# Recognition of a ParE protein by a nanobody

A largely helical surface that mixes exposed hydrocarbon with charged groups sets a binder two tasks. It must cover leucine, isoleucine and tryptophan side chains, and it must offer partners to the neighbouring acids and lysines that it deprives of water. Such a site was presented to a nanobody by the plasmid stabilization system protein ParE of an unclassified Flavobacterium. All structures and binding effects described here were computed rather than measured.

Target sequence: MLKSVRWSSFASKDLSNLLDYLEAKWNKKVCLNFIEKLDHSIHQIQINPAQFPYFNASLQIRKCVITKHNSLFYRVTSTRIEILRLYDTRQNPNDFSF

Starting nanobody: EVQLLESGGGLVQPGGSLRLSCAASGRTSGIRSMAWFRQAPGKERELVSEIRRSGSTYYADSVKGRFTISRDNSKNTLYLQMNSLKPEDTAVYYCNALAKKGGSYGLYWGQGTLVTVSS

The predicted pose of the binder on its target:
């Protein structure tokens, strides 16, 4: 039984902002390619929630690299996978908030 | 979820015109953008044209000046007017929508409509 996925309001806004950027800078194909990679990454998390390393073990936050530019930050609970943030992979980790 | 239904494909001679339609139904209020793709036999699916939430449009170089994308929001219908058709335009044309799905986005595709340009 795969855990359900819940997006925080912060994470949903992160995604909307990223799509706005990709749409403005690139084109629809780039946006679709990103969505396909995101869906694949979330499915991999659902299959094995522990497969990606902790970003912060005390807070139970794990990091899944989606592309060289974007990483998904998530937490696993007993019932669901919580998508916390979507950040640029190259950003300074000290600037992240959850 | 969003359902997409294409129509308007067919056989046409070079230089001819066709108008494709894509009717969207379901949770259409969450649609962020819509596009036309095409796939010729043995080739990868390619972006033909896009209309974004802002109303701005994109056209592949191969169709610029010949194809026009438009959207009727009252009917939730996307159109592609194809003029001055060439044999290389022969393909199955697919409608695509990017739409909200929970906190993320989903990709929705129609079944495709065949356009054949042949003398």
């Amino acid at each position: 039984m795969l855990k359900s996925v819940r997006w925080s309001s912060f994470a949903s806004k992160d995604l909307s902002n990223l799509l706005d950027y990709l749409e403005a800078k690139w084109n629809k194909k780039v946006c679709l390619n990103f969505i396909e990679k995101l869906d694949h990454s979330i499915h991999q998390i659902q299959i094995n929630p522990a497969q990606f390393p902790y970003f912060n073990a005390s807070l139970q936050i794990r990091k899944c690299v989606i592309t060289k530019h974007n990483s998904l930050f998530y937490r696993v609970t007993s019932t669901r996978i919580e998508i916390l943030r979507l950040y640029d992979t190259r950003q300074n980790p000290n600037d992240f908030s959850f | 979820e969003v359902q997409l239904l294409e129509s308007g494909g067919g056989l046409v001679q070079p230089g001819g015109s066709l108008r494709l339609s894509c009717a969207a139904s379901g949770r259409t209020s969450g649609i962020r953008s819509m596009a036309w793709f095409r796939q010729a036999p043995g080739k990868e699916r390619e972006l033909v044209s896009e209309i974004r939430r802002s109303g701005s449009t994109y056209y592949a170089d191969s169709v610029k000046g010949r194809f026009t994308i438009s959207r009727d929001n009252s009917k939730n219908t996307l159109y592609l007017q194809m003029n001055s058709l060439k044999p290389e335009d022969t393909a199955v044309y697919y409608c695509n929508a990017l739409a909200k799905k929970g906190g993320s986005y989903g990709l929705y595709w129609g079944q495709g409509t065949l356009v054949t340009v042949s003398s």

Residues are numbered sequentially along each chain, without an antibody numbering scheme. Each mutant was made from, and compared with, the best design so far, called the reference.

(1) R52Y+S104T altered the binder's R52 in CDR2, which lay against target E23 and hydrogen-bonded to its backbone, and S104 in CDR3, which rested on target W7. In terms of predicted binding, the pair was a large step backward. No reliable pose emerged. Losing the arginine's hydrogen bond may have mattered, but the swaps could not be judged separately.

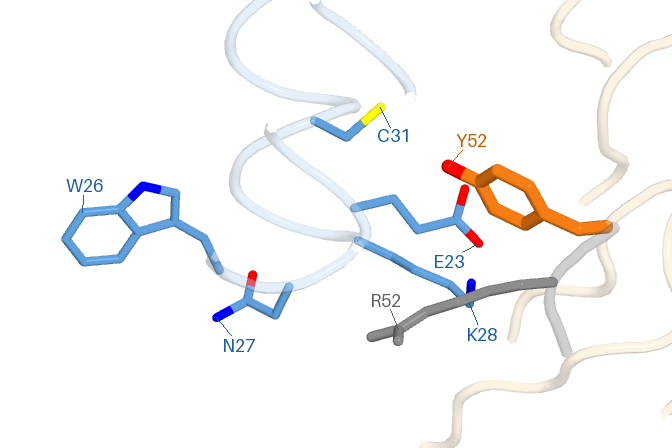
R52Y near target E23, W26 and K28, with the old side chain gray, the new one orange and target residues blue. Here and below, any dashes link polar atoms that lie close in one sampled model; the text goes by what most predictions agree on, which may be fewer bonds.

(2) G103D+S104G changed adjacent CDR3 residues: G103, whose backbone hydrogen-bonded to target S12, and the serine on target W7. Against the target, this form was predicted to perform far worse than the reference. Its placement was uncertain. Shifting a glycine by one position could have changed the loop's preferred shape.

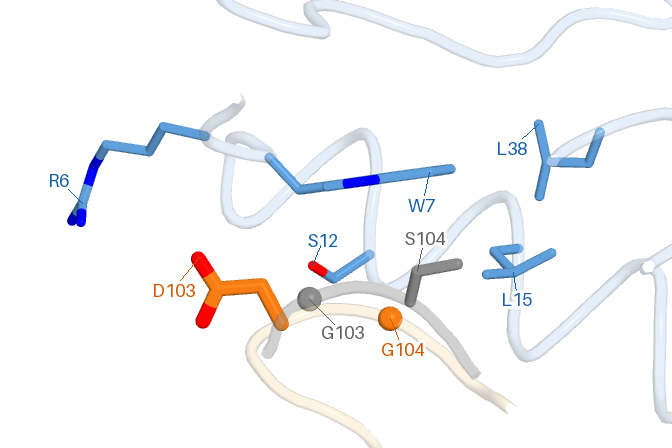
G103D+S104G beside target W7, S12 and L15.

(3) E50S+S104L replaced the same serine along with E50 of CDR2, which lay against target K28 and near the like charge of target E23. Computation placed the mutant far below the reference, with no well-defined complex. Any relief of charge repulsion was apparently outweighed, perhaps by lost packing or the leucine's bulk.

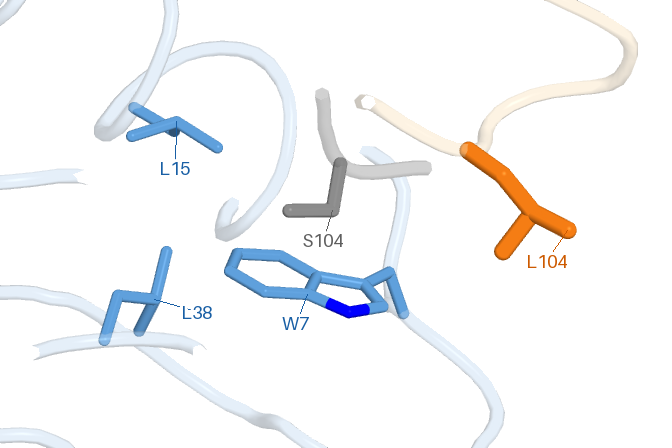
S104L laid onto the reference pose, near target W7, L15 and L38.

(4) R32L+G103L exchanged the glycine bonded to target S12 and R32 of CDR1, which covered target L19 and formed salt bridges with D20 and E23. In the modelled complex, this mutant bound far less favorably than the reference. Its contacts could not be assigned. Leucine cannot pair with acids, a plausible cost, although the glycine swap may also have contributed.

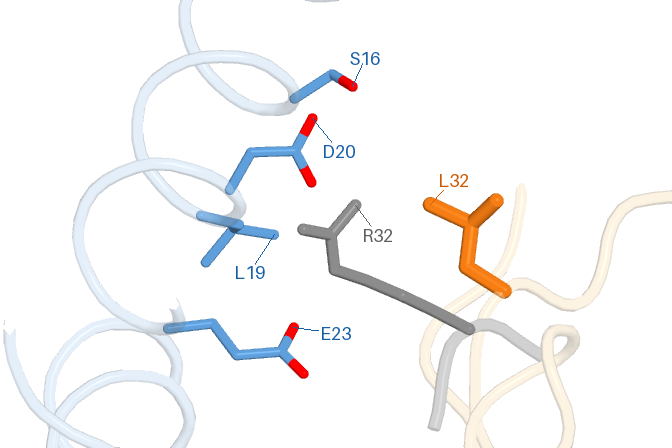
R32L among target S16, L19, D20 and E23.

(5) S104G alone removed the binder side chain resting on target W7. Predicted affinity sank below that of the reference. The glycine only grazed target W7 and L15, while binder L98 gained contact with target I35. The serine probably supplied useful packing or restrained the loop. The steeper fall of mutant 2 suggested that G103D had added harm of its own.

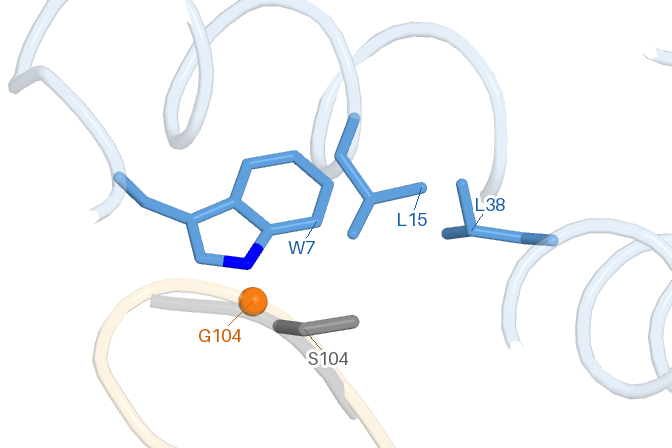
S104G near target W7, L15 and L38.

(6) N96L replaced a CDR3 asparagine that only brushed target K28 and L32. For computed binding, this was a major setback, and no dependable pose resulted. A branched hydrocarbon may have been a poor substitute for a neutral, polar amide beside the lysine.

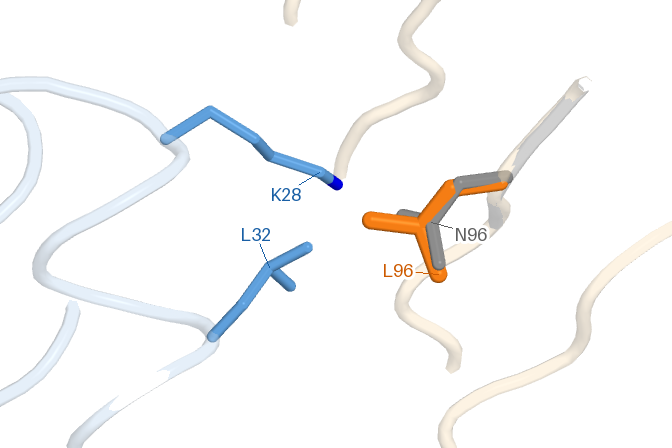
N96L superimposed on the reference pose, with target K28 and L32.

(7) S33T+L98G altered S33 of CDR1, hydrogen-bonded to target K28, and L98 of CDR3, in slight contact with target K28 and I35. This form was expected to perform far worse than the reference. Its binding geometry was unresolved. An added methyl could have crowded the lysine, or the glycine could have loosened CDR3.

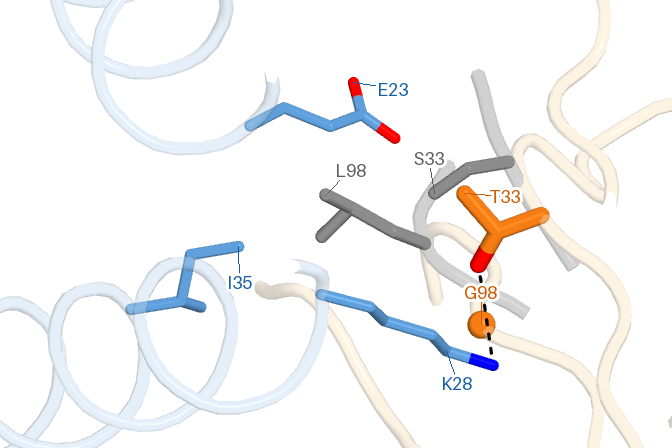
S33T+L98G with target E23, K28 and I35.

(8) G103V changed only the binder glycine whose backbone met target S12. The calculation put it far below the reference and gave no trustworthy pose. Valine probably needed more room than was available, or resisted a backbone conformation open to glycine.

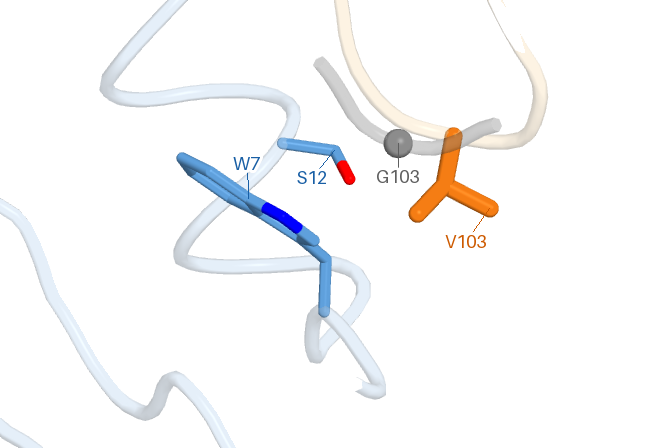
G103V beside target W7 and S12.

(9) R53T replaced a CDR2 arginine that had no persistent contact with the target. Modelled with ParE, the mutant bound much less favorably than the reference. It found no convincing orientation, and direct contacts did not explain the loss. Longer-range attraction to target D20 was one possibility.

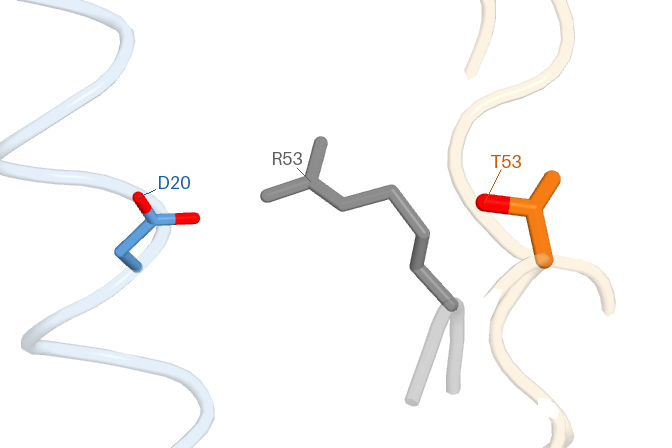
R53T near target D20.

(10) S104I put a branched hydrocarbon in place of the binder serine on target W7. Expected affinity fell far below that of the reference, and the pose became uncertain. Taken with the glycine, threonine and leucine mutants, this suggested that serine's small size or its hydroxyl suited the position, despite the nonpolar surroundings.

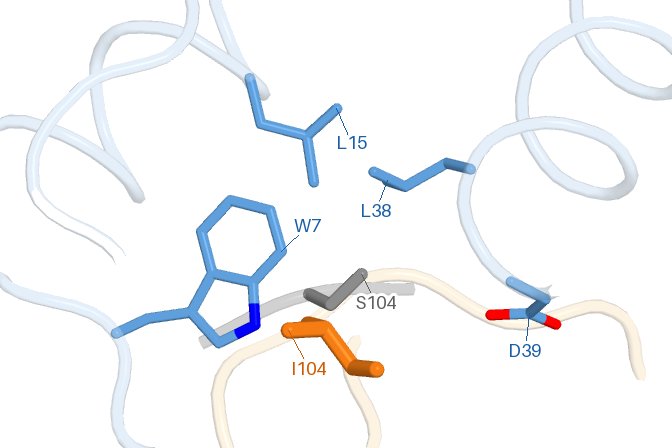
S104I with target W7, L15, L38 and D39.

(11) N96D turned the binder amide at the edge of target K28 and L32 into an acid. In terms of predicted binding, it was a step backward. D96 formed a salt bridge with K28, and binder L98 gained contact with target I35. However, binder F37 lost its packing on target L32, G103 its bond to target S12, and L107 its packing on target I35. The ion pair apparently came at the expense of the wider fit.

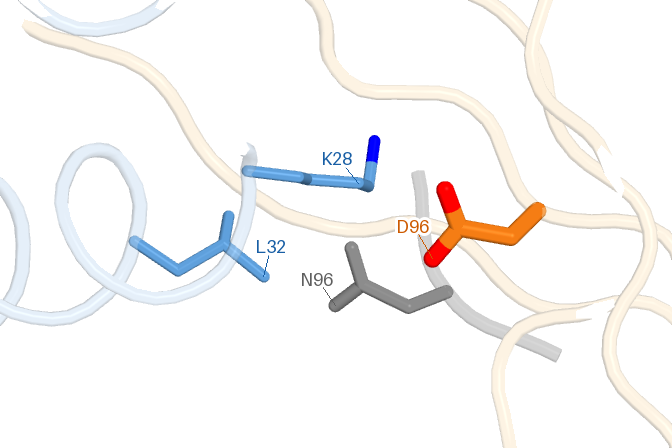
N96D beside target K28 and L32.

(12) G103A added just a methyl to the binder glycine bonded to target S12. Against the target, this form was computed to perform far worse than the reference. No credible pose remained. Since alanine fared as poorly as the larger replacements, the position probably required glycine's backbone freedom or its lack of a side chain.

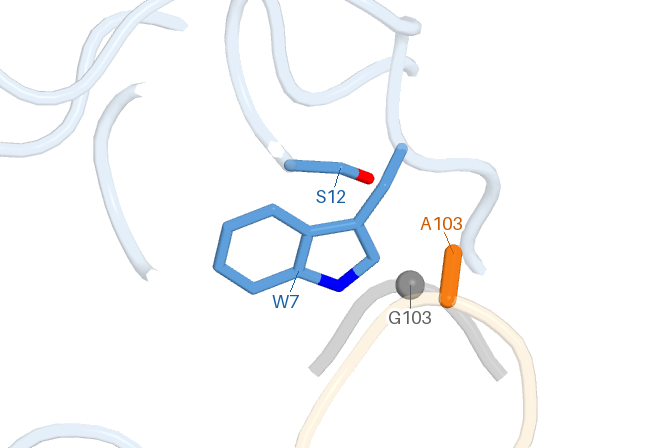
G103A near target W7 and S12.

(13) K101Y+L107A changed two CDR3 residues: K101, with no lasting target contact, and L107, which lay across target L32, I35 and E36. Computation placed the mutant above the reference, and it became the new reference. Y101 made no steady contact either, and A107 only skimmed L32, but binder R32 gained a hydrogen bond to target S16, and binder S33 one to target E23. The altered loop may have let CDR1 seat better, though neither swap could be credited alone.

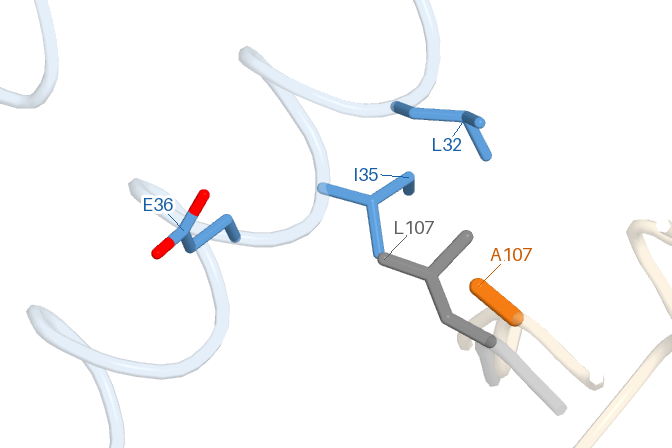
L107A with target L32, I35 and E36.

(14) E50N+G103I replaced the glycine bonded to target S12 and binder E50, which still lay near target E23 and against K28, now also bonding to that lysine's backbone. In the modelled complex, the mutant bound far less favorably than the reference. Its pose was indeterminate. The earlier glycine swaps made G103I a likely cause, leaving the effect of E50N unknown.

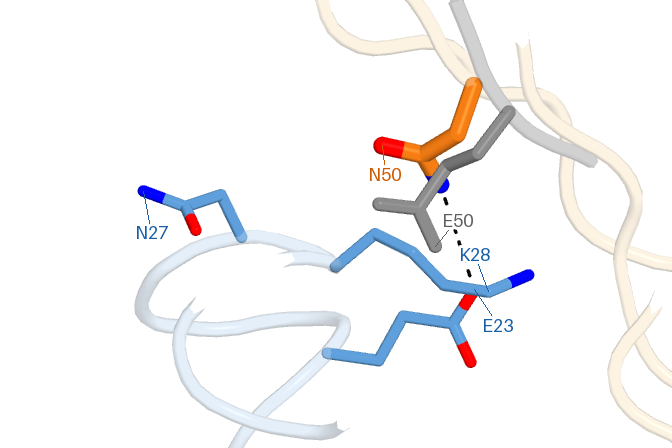
E50N among target E23, N27 and K28.

(15) A35Q lengthened a CDR1 alanine that sat against target K28. Predicted affinity dropped far below that of the reference, with no reliable complex. Glutamine probably overfilled the space beside the lysine.

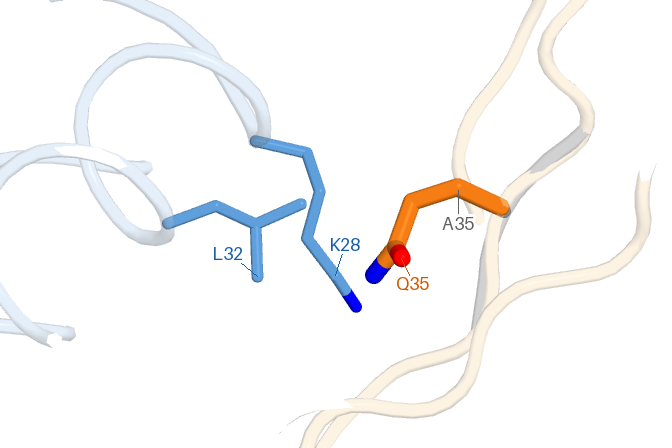
A35Q laid onto the reference pose, beside target K28 and L32.

(16) Y58N exchanged a CDR2 tyrosine resting on target N27 for a small amide. In terms of predicted binding, it was an improvement, and it was carried into the reference. N58 only brushed target W26 and N27, but binder F37 gained packing on target K29, binder E50 met N27, and binder R53 formed a backbone hydrogen bond with target E23. E50 also no longer lay close to the charge of E23. Removing the ring seemingly allowed its neighbours a better fit.

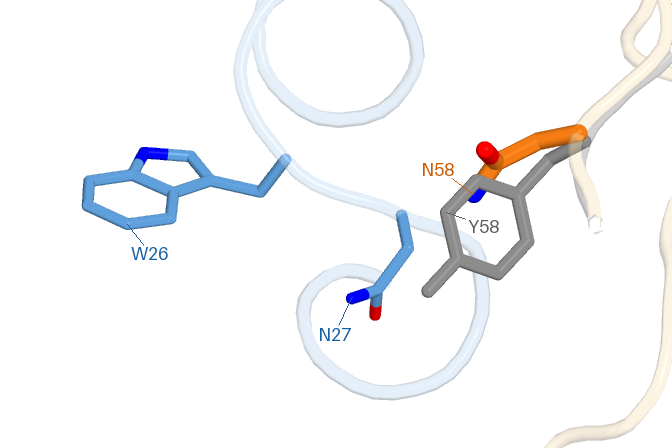
Y58N near target W26 and N27.

(17) R32N+G103D replaced the binder arginine engaging target S16, L19, D20 and E23, and the glycine bonded to target S12. This form was predicted to perform far worse than the reference, and could not be placed with confidence. Lost salt bridges and a distorted CDR3 were both plausible causes.

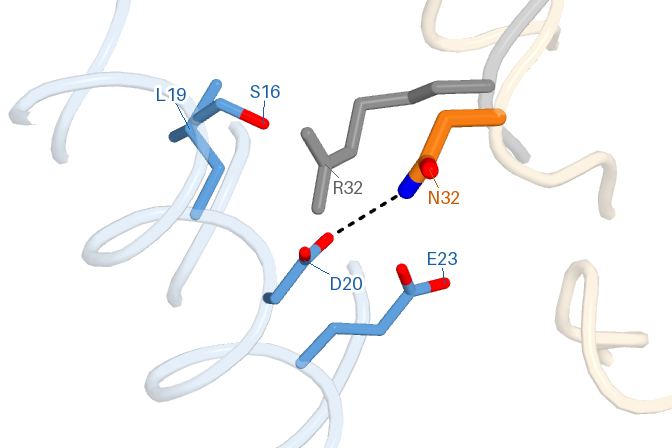
R32N with target S16, L19, D20 and E23.

The best design overall was mutant 16, carrying Y58N+K101Y+L107A. It was predicted to bind far better than the starting nanobody, through a confidently modelled interface.

Final nanobody: EVQLLESGGGLVQPGGSLRLSCAASGRTSGIRSMAWFRQAPGKERELVSEIRRSGSTNYADSVKGRFTISRDNSKNTLYLQMNSLKPEDTAVYYCNALAKYGGSYGAYWGQGTLVTVSS

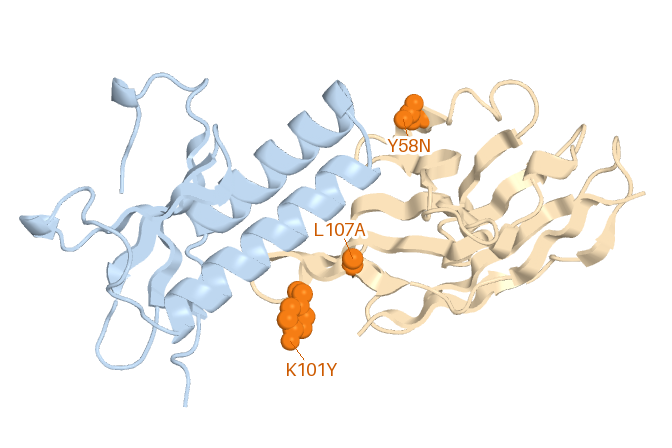
The final complex, with the target pale blue, the binder pale orange and the side chains of Y58N+K101Y+L107A as orange spheres.

The predictions favored a binder that met target D20 and E23 with arginines at positions 32, 52 and 53, and enclosed target K28 with hydrogen-bonding S33, E50 and N96, keeping position 35 small. Binder F37 and W109 covered target L32, Y105 covered target L15 and L19, and L47 and L98 lay against K28, so aromatic or aliphatic side chains suited these places. Beside target S12 and W7, the preference was for glycine at binder position 103 and serine at 104.

The predictions argued against any side chain at 103, added bulk at 35 or 104, glycine at 104, a hydrocarbon or acid at 96, and removal of R53. They favored a small amide at 58, and alanine at 107 together with tyrosine at 101, changes that gave up local packing while hydrogen bonds formed elsewhere in the interface.